The starting design was a 65-residue helical minibinder that lay with its second and third helices against the target, a TetR/AcrR family transcriptional regulator. Nothing here was measured; every structure and outcome is a prediction.

Target sequence: MNTQDKLVGKTITVIDKYGYQNLSLRKLTATLGLTTGAFYKHFKSKDALYEKVAIELSRNFIDKISLPDNATAQEKLLIIAKNFCQYVDQHNNLAEFLFFNSTTLKVFSTKKSKYDFLDKMKVLVNELNPKKNVSNQDLFIQIWSFIQGYAALVNKKIVEYDEDLVKRTLDEFLQ

Starting binder: SVEEFLERLRQLLVEAGRQGDKAKLYHYMSLVFMVLRDNGRGNDLEAIRAIYEEAKAADDAKKAQ

In silico complex, binder last:
Amino acid sequence: MNTQDKLVGKTITVIDKYGYQNLSLRKLTATLGLTTGAFYKHFKSKDALYEKVAIELSRNFIDKISLPDNATAQEKLLIIAKNFCQYVDQHNNLAEFLFFNSTTLKVFSTKKSKYDFLDKMKVLVNELNPKKNVSNQDLFIQIWSFIQGYAALVNKKIVEYDEDLVKRTLDEFLQ
Amino acid sequence: SVEEFLERLRQLLVEAGRQGDKAKLYHYMSLVFMVLRDNGRGNDLEAIRAIYEEAKAADDAKKAQ
């Protein structure tokens, strides 16, 4: 593994275990036998490291979602929504870093890879036969607003993840 | 003000709960999180819980009818 990959991998471990708010570059680099000067040979800033970490986490998330070829667009959409909520429930600190903070939003100003799973959801919504009084774009906004609002409650431990609620609510949007 | 926006969102949430409209309920919760986050209060769990529990209680009361 090259030094960039070691830095990214260690950062993921630290964020997962302790959250992103307490990450120290000095401690991170010391753990890998690096100086902070050596860090700057690889990354322009802490934010540049965070951008690479977020891109990798987003890619890893979407790559683990299995969408069966024989599933309908509605079934595929539910699979993506379920996997998103499960990730938030199971990887609370990584989800907070990736999806629920304004610092990461600043880092993602050039954002192809942050939205890969959202792009998949948009495609699936466009393939559906939506009701005549709701556009595909409006339907996507309604679905994502629900999913993000519900997942934020799960992330903050205000509710426990309820898969049946997600399924019933998505079914209501698509009827 | 932030508190005026949160109070209006709380009212919309309670009404969504009374109607049994979970889609609107969680949509308005996403707006509560966004308003709080944008004002440095992303971890104000007491405010978030109070608003959610009131709306959920209205939703539960609708189911009991």
């Amino acid at each position: 593994m090259n030094t960039q990959d070691k830095l990214v991998g260690k950062t993921i471990t630290v964020i997962d275990k302790y959250g992103y708010q307490n990450l120290s570059l000095r401690k991170l680099t010391a753990t890998l036998g690096l100086t902070t000067g050596a860090f700057y040979k690889h990354f322009k800033s802490k934010d540049a490291l965070y951008e690479k970490v977020a891109i990798e986490l987003s890619r890893n998330f979407i790559d683990k979602i299995s969408l069966p070829d024989n599933a309908t667009a509605q079934e595929k959409l539910l699979i993506i929504a379920k996997n998103f909520c499960q990730y938030v429930d199971q990887h609370n600190n990584l989800a907070e870093f990736l999806f629920f903070n304004s610092t990461t939003l600043k880092v993602f100003s050039t954002k192809k890879s942050k939205y890969d799973f959202l792009d998949k959801m948009k495609v699936l919504v466009n393939e559906l036969n939506p009701k005549k009084n709701v556009s595909n774009q409006d339907l996507f906004i309604q679905i994502w607003s629900f999913i993000q609002g519900y997942a934020a409650l799960v992330n903050k431990k205000i509710v426990e993840y309820d898969e049946d609620l997600v399924k019933r609510t998505l079914d209501e949007f698509l009827q | 003000s932030v508190e005026e926006f949160l109070e209006r969102l709380r009212q919309l949430l309670v009404e969504a709960g009374r109607q049994g409209d979970k889609a609107k309920l969680y949509h308005y919760m996403s707006l509560v999180f966004m308003v709080l986050r944008d004002n440095g209060r992303g971890n104000d769990l007491e405010a978030i819980r109070a608003i959610y529990e009131e709306a959920k209680a209205a939703d539960d009361a609708k189911k009991a009818q």

From binder helix 2, Tyr26 rested among target Phe146, Tyr150, Leu153 and Leu165, with Ala23 against target Phe173 and Phe33 against target Ala152 and Leu153. From helix 3, Leu45, Ile48 and Tyr52 covered the adjoining stretch of the target, from Leu153 to Val159.

The first substitution, Ser30→Tyr in binder helix 2, raised computed binding and made this design the incumbent. Serine had only grazed target Ser145 and Gly149, whereas tyrosine lay against Phe100 and Gln148 and hydrogen-bonded to the latter, probably filling unused space. Binder Arg37, Asp38 and Gly42 also picked up contacts with target Glu96, Ser102 and Lys156, respectively.

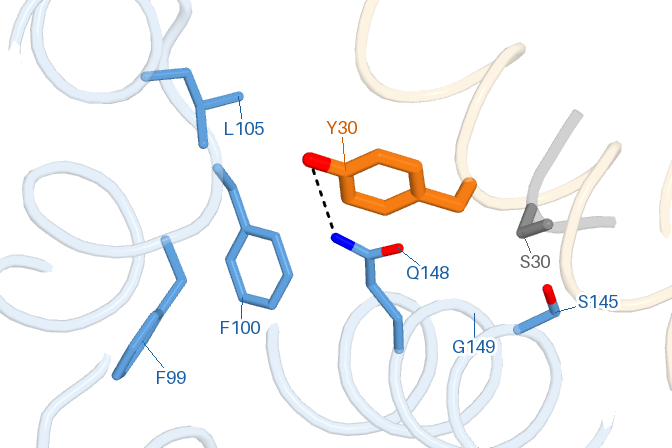
Ser30→Tyr, with the old side chain gray, the new one orange, and target residues, including Phe100 and Gln148, blue. Dashes in these pictures mark polar contacts in a single prediction; a bond that most other predictions lack is treated as absent in the text.

Phe33→Ser, a turn along the same helix, underperformed the incumbent in silico. The ring had covered target Ala152, Leu153 and Lys156, but serine made no lasting contact. It was presumably too small and polar for this largely aliphatic patch.

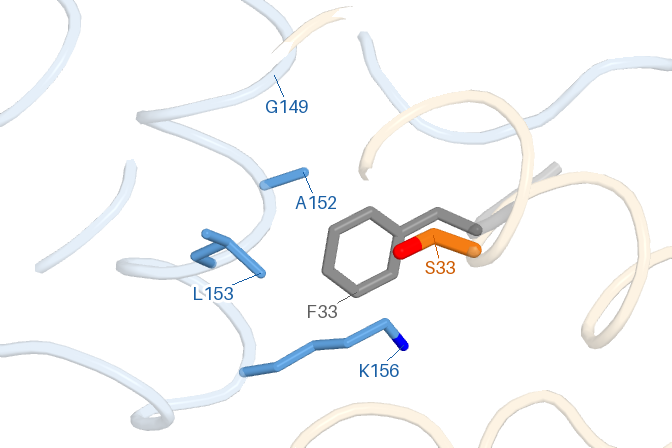
Phe33→Ser beside target Ala152, Leu153 and Lys156.

With Tyr52→Ile in helix 3, computed binding went down sharply. Tyrosine had leaned on target Leu153 and Val159, and the variant could not be placed reliably on the target. A shorter, branched side chain may have been unable to span the gap.

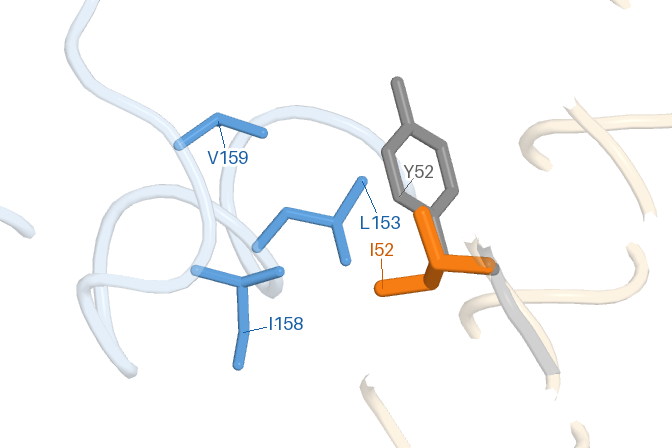
Tyr52→Ile laid onto the earlier design's pose, with target Leu153, Ile158 and Val159.

Tyr26→Ser in helix 2 underperformed by a wide margin in silico. In the incumbent, the ring nestled among target Phe146, Gly149, Tyr150 and Leu153; with serine, no dependable binding mode emerged. Glycine leaves a hollow on a helix surface, and serine probably left this one empty.

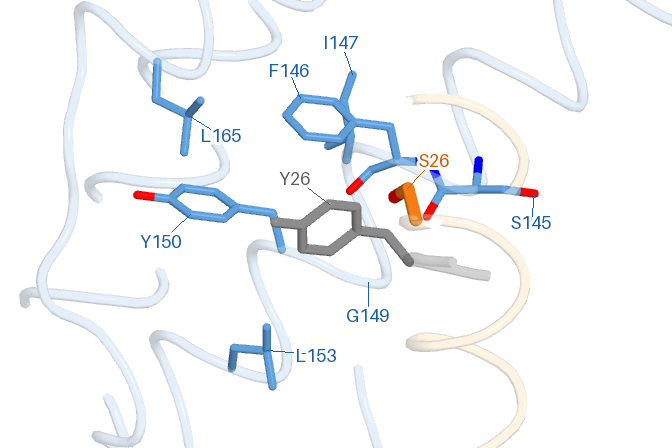
Tyr26→Ser among target Phe146, Gly149, Tyr150 and Leu153.

The Phe33→Tyr design showed lower computed binding. Tyrosine kept target Lys156, reached Phe100 and hydrogen-bonded to Glu96, but left Ala152 and Leu153, while binder Tyr30 lost its own hold on Phe100. The new hydrogen bond apparently did not repay the disturbed nonpolar packing.

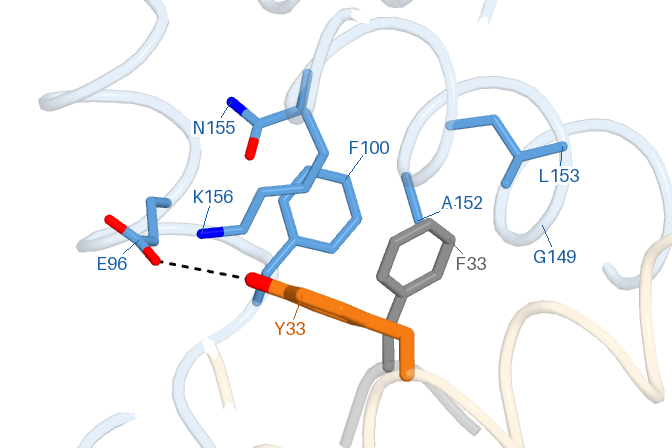
Phe33→Tyr with target Glu96, Phe100, Ala152, Leu153 and Lys156.

Tyr30→Trp left computed binding about level, and tyrosine stayed. The indole still met target Phe100 and Gln148 and added Ala152, but gave up the hydrogen bond to Gln148. Contacts from binder Met34 and Asp38 to target Ser102, and from binder Arg37 to target Glu96, also went, so gains and losses may have cancelled.

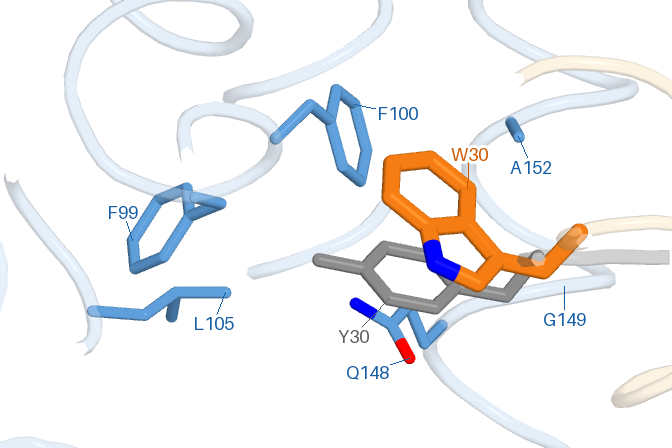
Tyr30→Trp near target Phe100, Gln148 and Ala152.

Arg49→Leu in helix 3 sent computed binding far down. Arginine had lain against target Ile158, and the leucine design had no trustworthy placement. That contact alone does not explain the drop, since leucine would ordinarily suit an isoleucine neighbour.

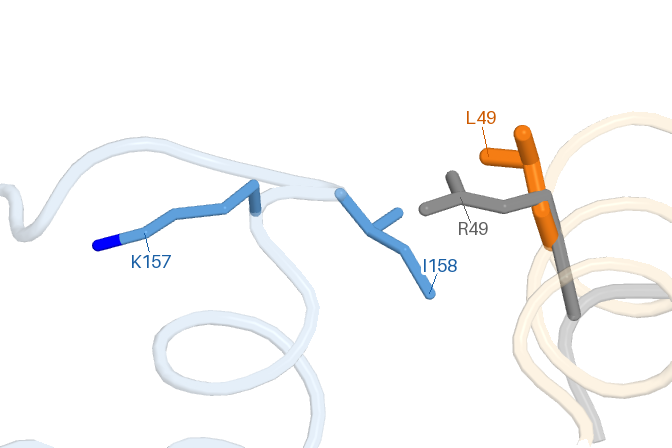
Arg49→Leu beside target Lys157 and Ile158.

Early in helix 2, Lys22→Tyr underperformed in silico. Both side chains touched target Thr169, but only lysine formed a salt bridge with Glu172. Losing that pairing likely outweighed a new hydrogen bond from binder His27 to target Ser145.

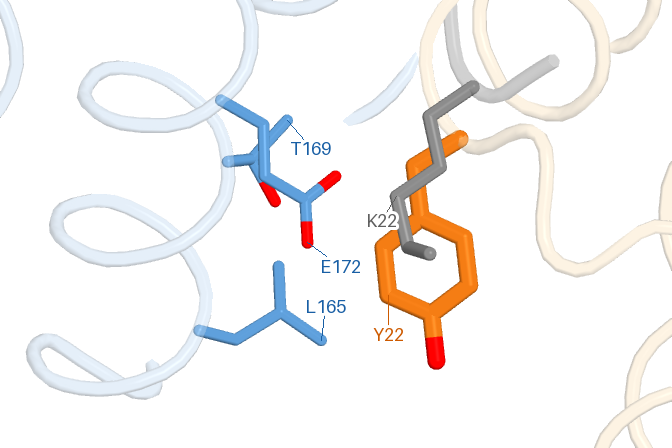
Lys22→Tyr with target Leu165, Thr169 and Glu172.

Phe33→Val far outperformed the incumbent in silico and was carried forward alongside Tyr30. Valine retained target Ala152 and Lys156 and let go of Leu153, so added contact cannot account for the gain. Taken with the serine and tyrosine results, this suggested a site that favors nonpolar character but is cramped for a ring.

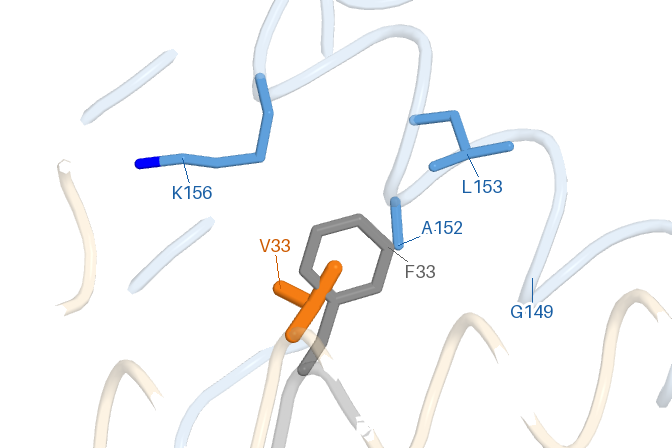
Phe33→Val beside target Ala152, Leu153 and Lys156.

After Leu45→Tyr in helix 3, computed binding was much the same, and leucine was kept. Leucine had touched target Lys156 and Ile158, while tyrosine met only Lys156. The larger side chain seemed to offer no net advantage.

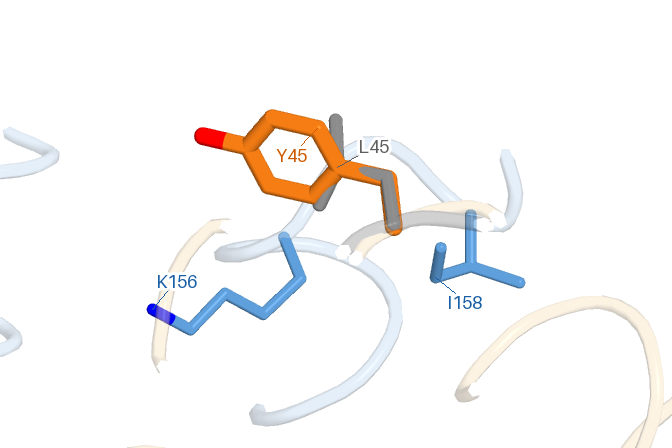
Leu45→Tyr next to target Lys156 and Ile158.

Ala23→Thr in helix 2 drove computed binding steeply down. Alanine had sat snugly against target Gln142 and Phe173, whereas threonine merely brushed those residues and Ser145. A larger residue making less contact suggested that its branched side chain held the surfaces apart.

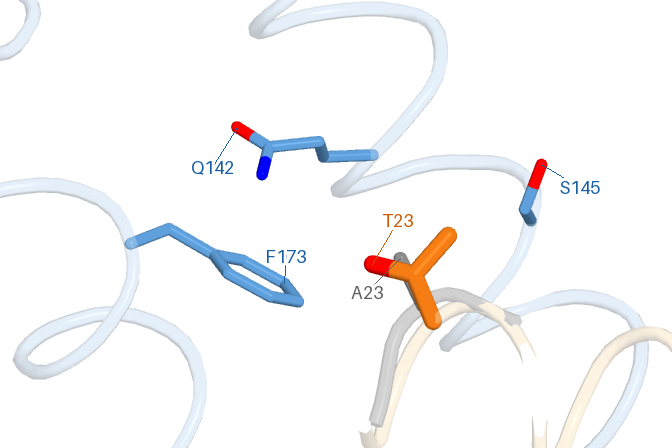
Ala23→Thr facing target Gln142, Ser145 and Phe173.

The design carrying Tyr26→Lys underperformed badly in silico. The ring's fit against target Phe146, Gly149, Tyr150 and Leu153 gave way to an uncertain complex. A flexible, charged side chain was probably a poor match for that hydrophobic hollow.

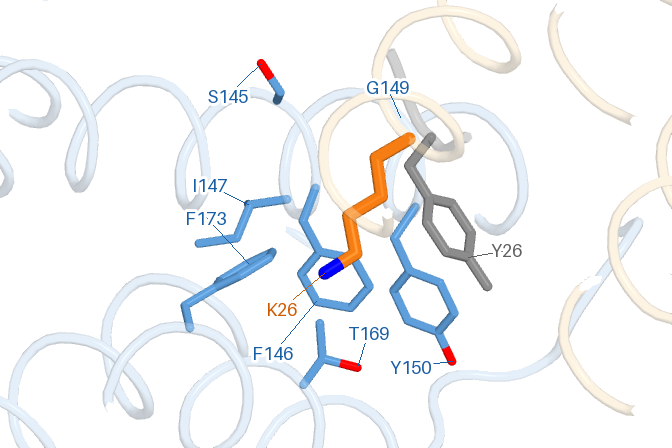
Tyr26→Lys superimposed on the earlier design's pose, with target Phe146, Gly149 and Tyr150.

With Tyr26→Trp, computed binding again fell a long way. No convincing arrangement replaced tyrosine's seat over target Gly149 and its neighbours. Aromatic character alone thus seemed insufficient, and the hollow appeared to select for size and shape too.

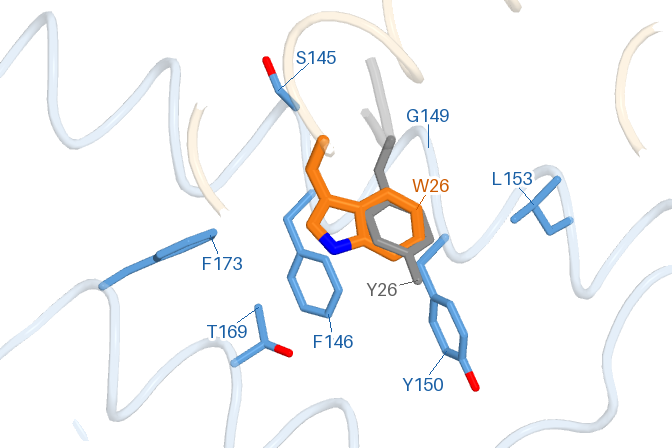
Tyr26→Trp among target Phe146, Gly149, Tyr150 and Leu153.

Met34→Gln in helix 2 roughly matched the incumbent in silico and was not adopted. Methionine had stretched along target Phe100, Asn101 and Ser102. Glutamine instead hydrogen-bonded to the Phe100 backbone, and binder Val33 lost touch with target Ala152. The polar bond may have offset the lost packing.

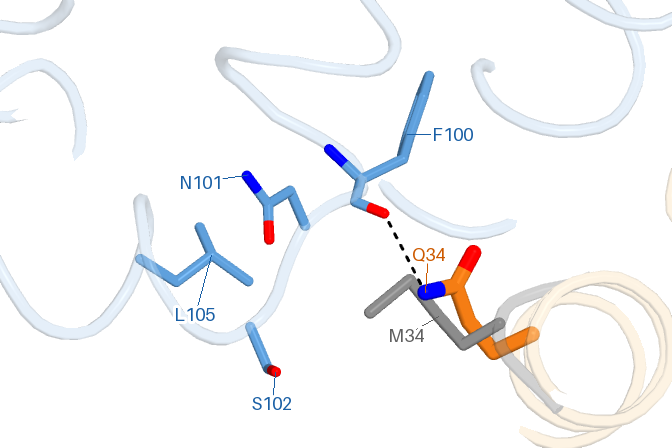
Met34→Gln alongside target Phe100, Asn101 and Ser102.

His27→Phe, also in helix 2, made little difference to computed binding, so histidine remained. A glancing contact with target Ser145 became a firmer one, but a small polar residue presumably offered a phenyl ring little reward.

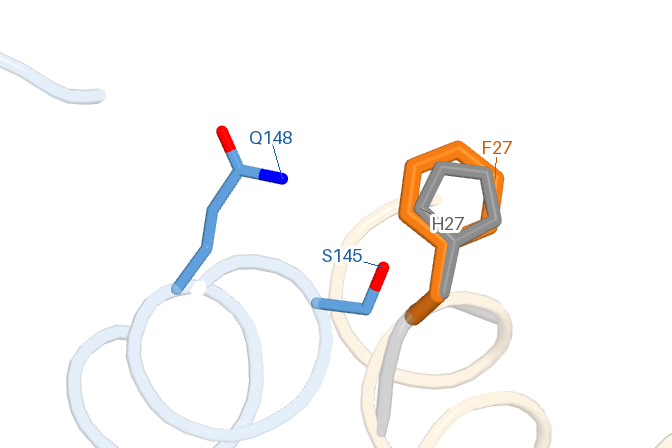
His27→Phe near target Ser145 and Gln148.

With Arg37→Asn, late in helix 2, computed binding went up, giving a new incumbent. Arginine had contacted target Phe100 and formed a salt bridge with Glu96, but sat close to the positive Lys156. Asparagine still touched Glu96 and hydrogen-bonded to Lys156 and the Phe100 backbone, while its own backbone bonded to target Gln21. Binder Asp38 gained a bond to the backbone of target Ser102, though binder Leu45 slipped off target Ile158. Trading charge repulsion for hydrogen bonds was plausibly worth more than the salt bridge.

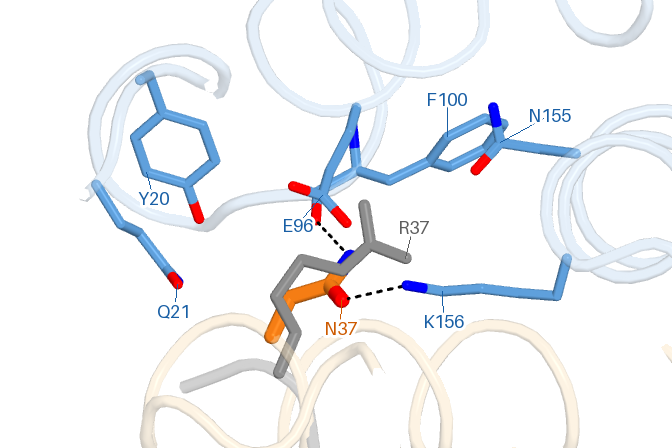
Arg37→Asn with target Gln21, Glu96, Phe100 and Lys156.

Lys22→His performed on a par with the incumbent in silico, and lysine stayed. A hydrogen bond to target Glu172 replaced the salt bridge and the Thr169 contact, and binder Tyr52 gained target Ile158. Set beside the tyrosine result, this implied that a polar link to Glu172 mattered more than a full charge.

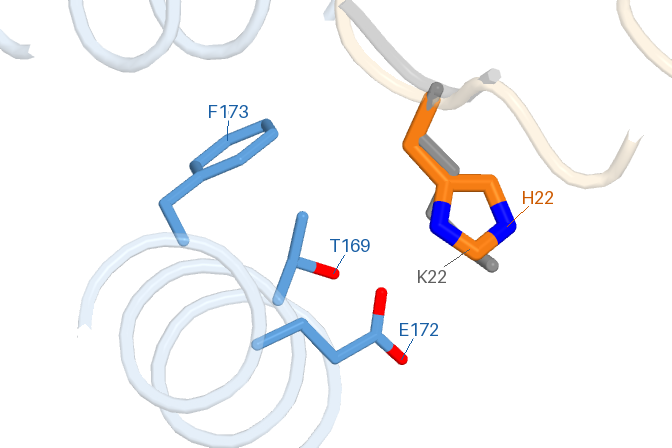
Lys22→His beside target Thr169, Glu172 and Phe173.

Met34→Asn held computed binding about steady and was not retained. Asparagine kept target Phe100 and Asn101 and exchanged the Ser102 contact for a hydrogen bond to the Asn101 backbone. Elsewhere, binder Lys63 formed a salt bridge with target Glu172. As with glutamine, this target loop seemed to accept an amide as readily as methionine.

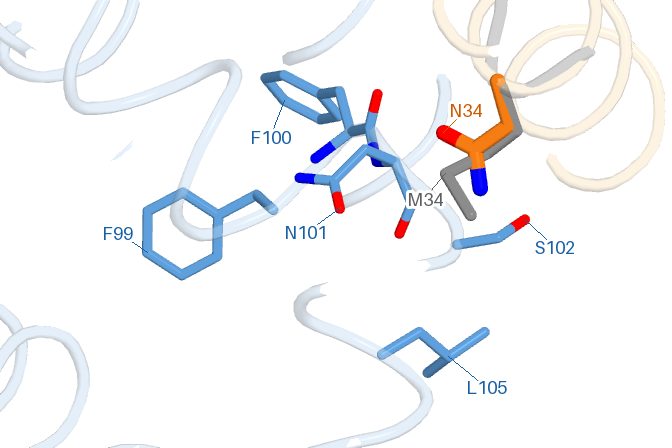
Met34→Asn alongside target Phe100, Asn101 and Ser102.

Leu45→Phe scarcely moved computed binding, and the incumbent stood. Either side chain rested on target Lys156, and a new contact between binder Tyr52 and target Ile158 brought no evident benefit.

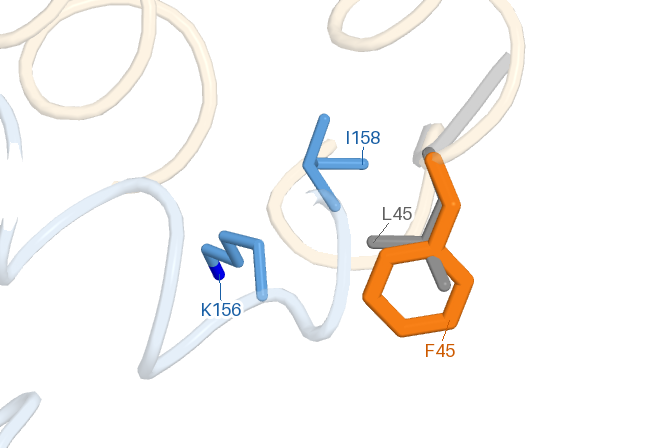
Leu45→Phe next to target Lys156 and Ile158.

The best design combined Ser30→Tyr, Phe33→Val and Arg37→Asn. It far outperformed the start in silico, and its interface was predicted with confidence.

Final binder: SVEEFLERLRQLLVEAGRQGDKAKLYHYMYLVVMVLNDNGRGNDLEAIRAIYEEAKAADDAKKAQ

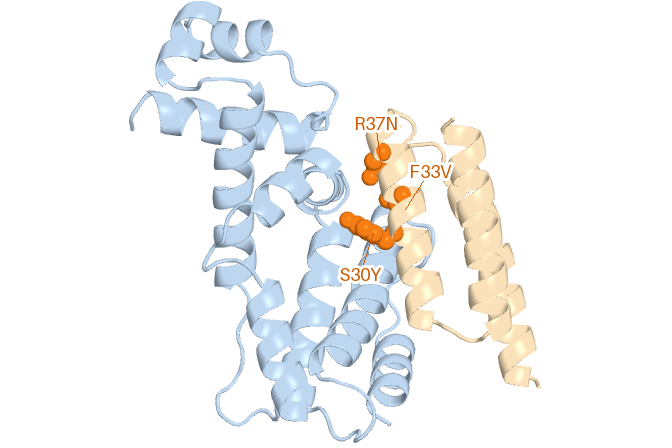
The whole final complex, with the target pale blue, the binder pale orange, and side chains that differ from the start as orange spheres.

For this target, the predictions favored a closely fitted helix 2. Binder Tyr26 belonged in the hollow between target Phe146, Tyr150 and Leu153, with a small Ala23 against target Phe173 and a large aromatic at position 30 reaching target Phe100 and Gln148. Position 33 did best with compact, nonpolar valine. At the ends of the helix, the preference was for a polar partner for target Glu172 at position 22, and a neutral hydrogen-bonding residue at 37 beside target Lys156. On helix 3, Arg49 and Tyr52 were worth preserving against target Leu153, Ile158 and Val159.

Binder positions 27, 34 and 45 tolerated the substitutions tried, without predicted gain. The predictions argued against replacing Tyr26, putting a branched residue at 23, or shortening 49 or 52 to an aliphatic side chain. They also disfavored losing the link from 22 to target Glu172, placing a ring or serine at 33, and bringing a positive charge at 37 close to target Lys156.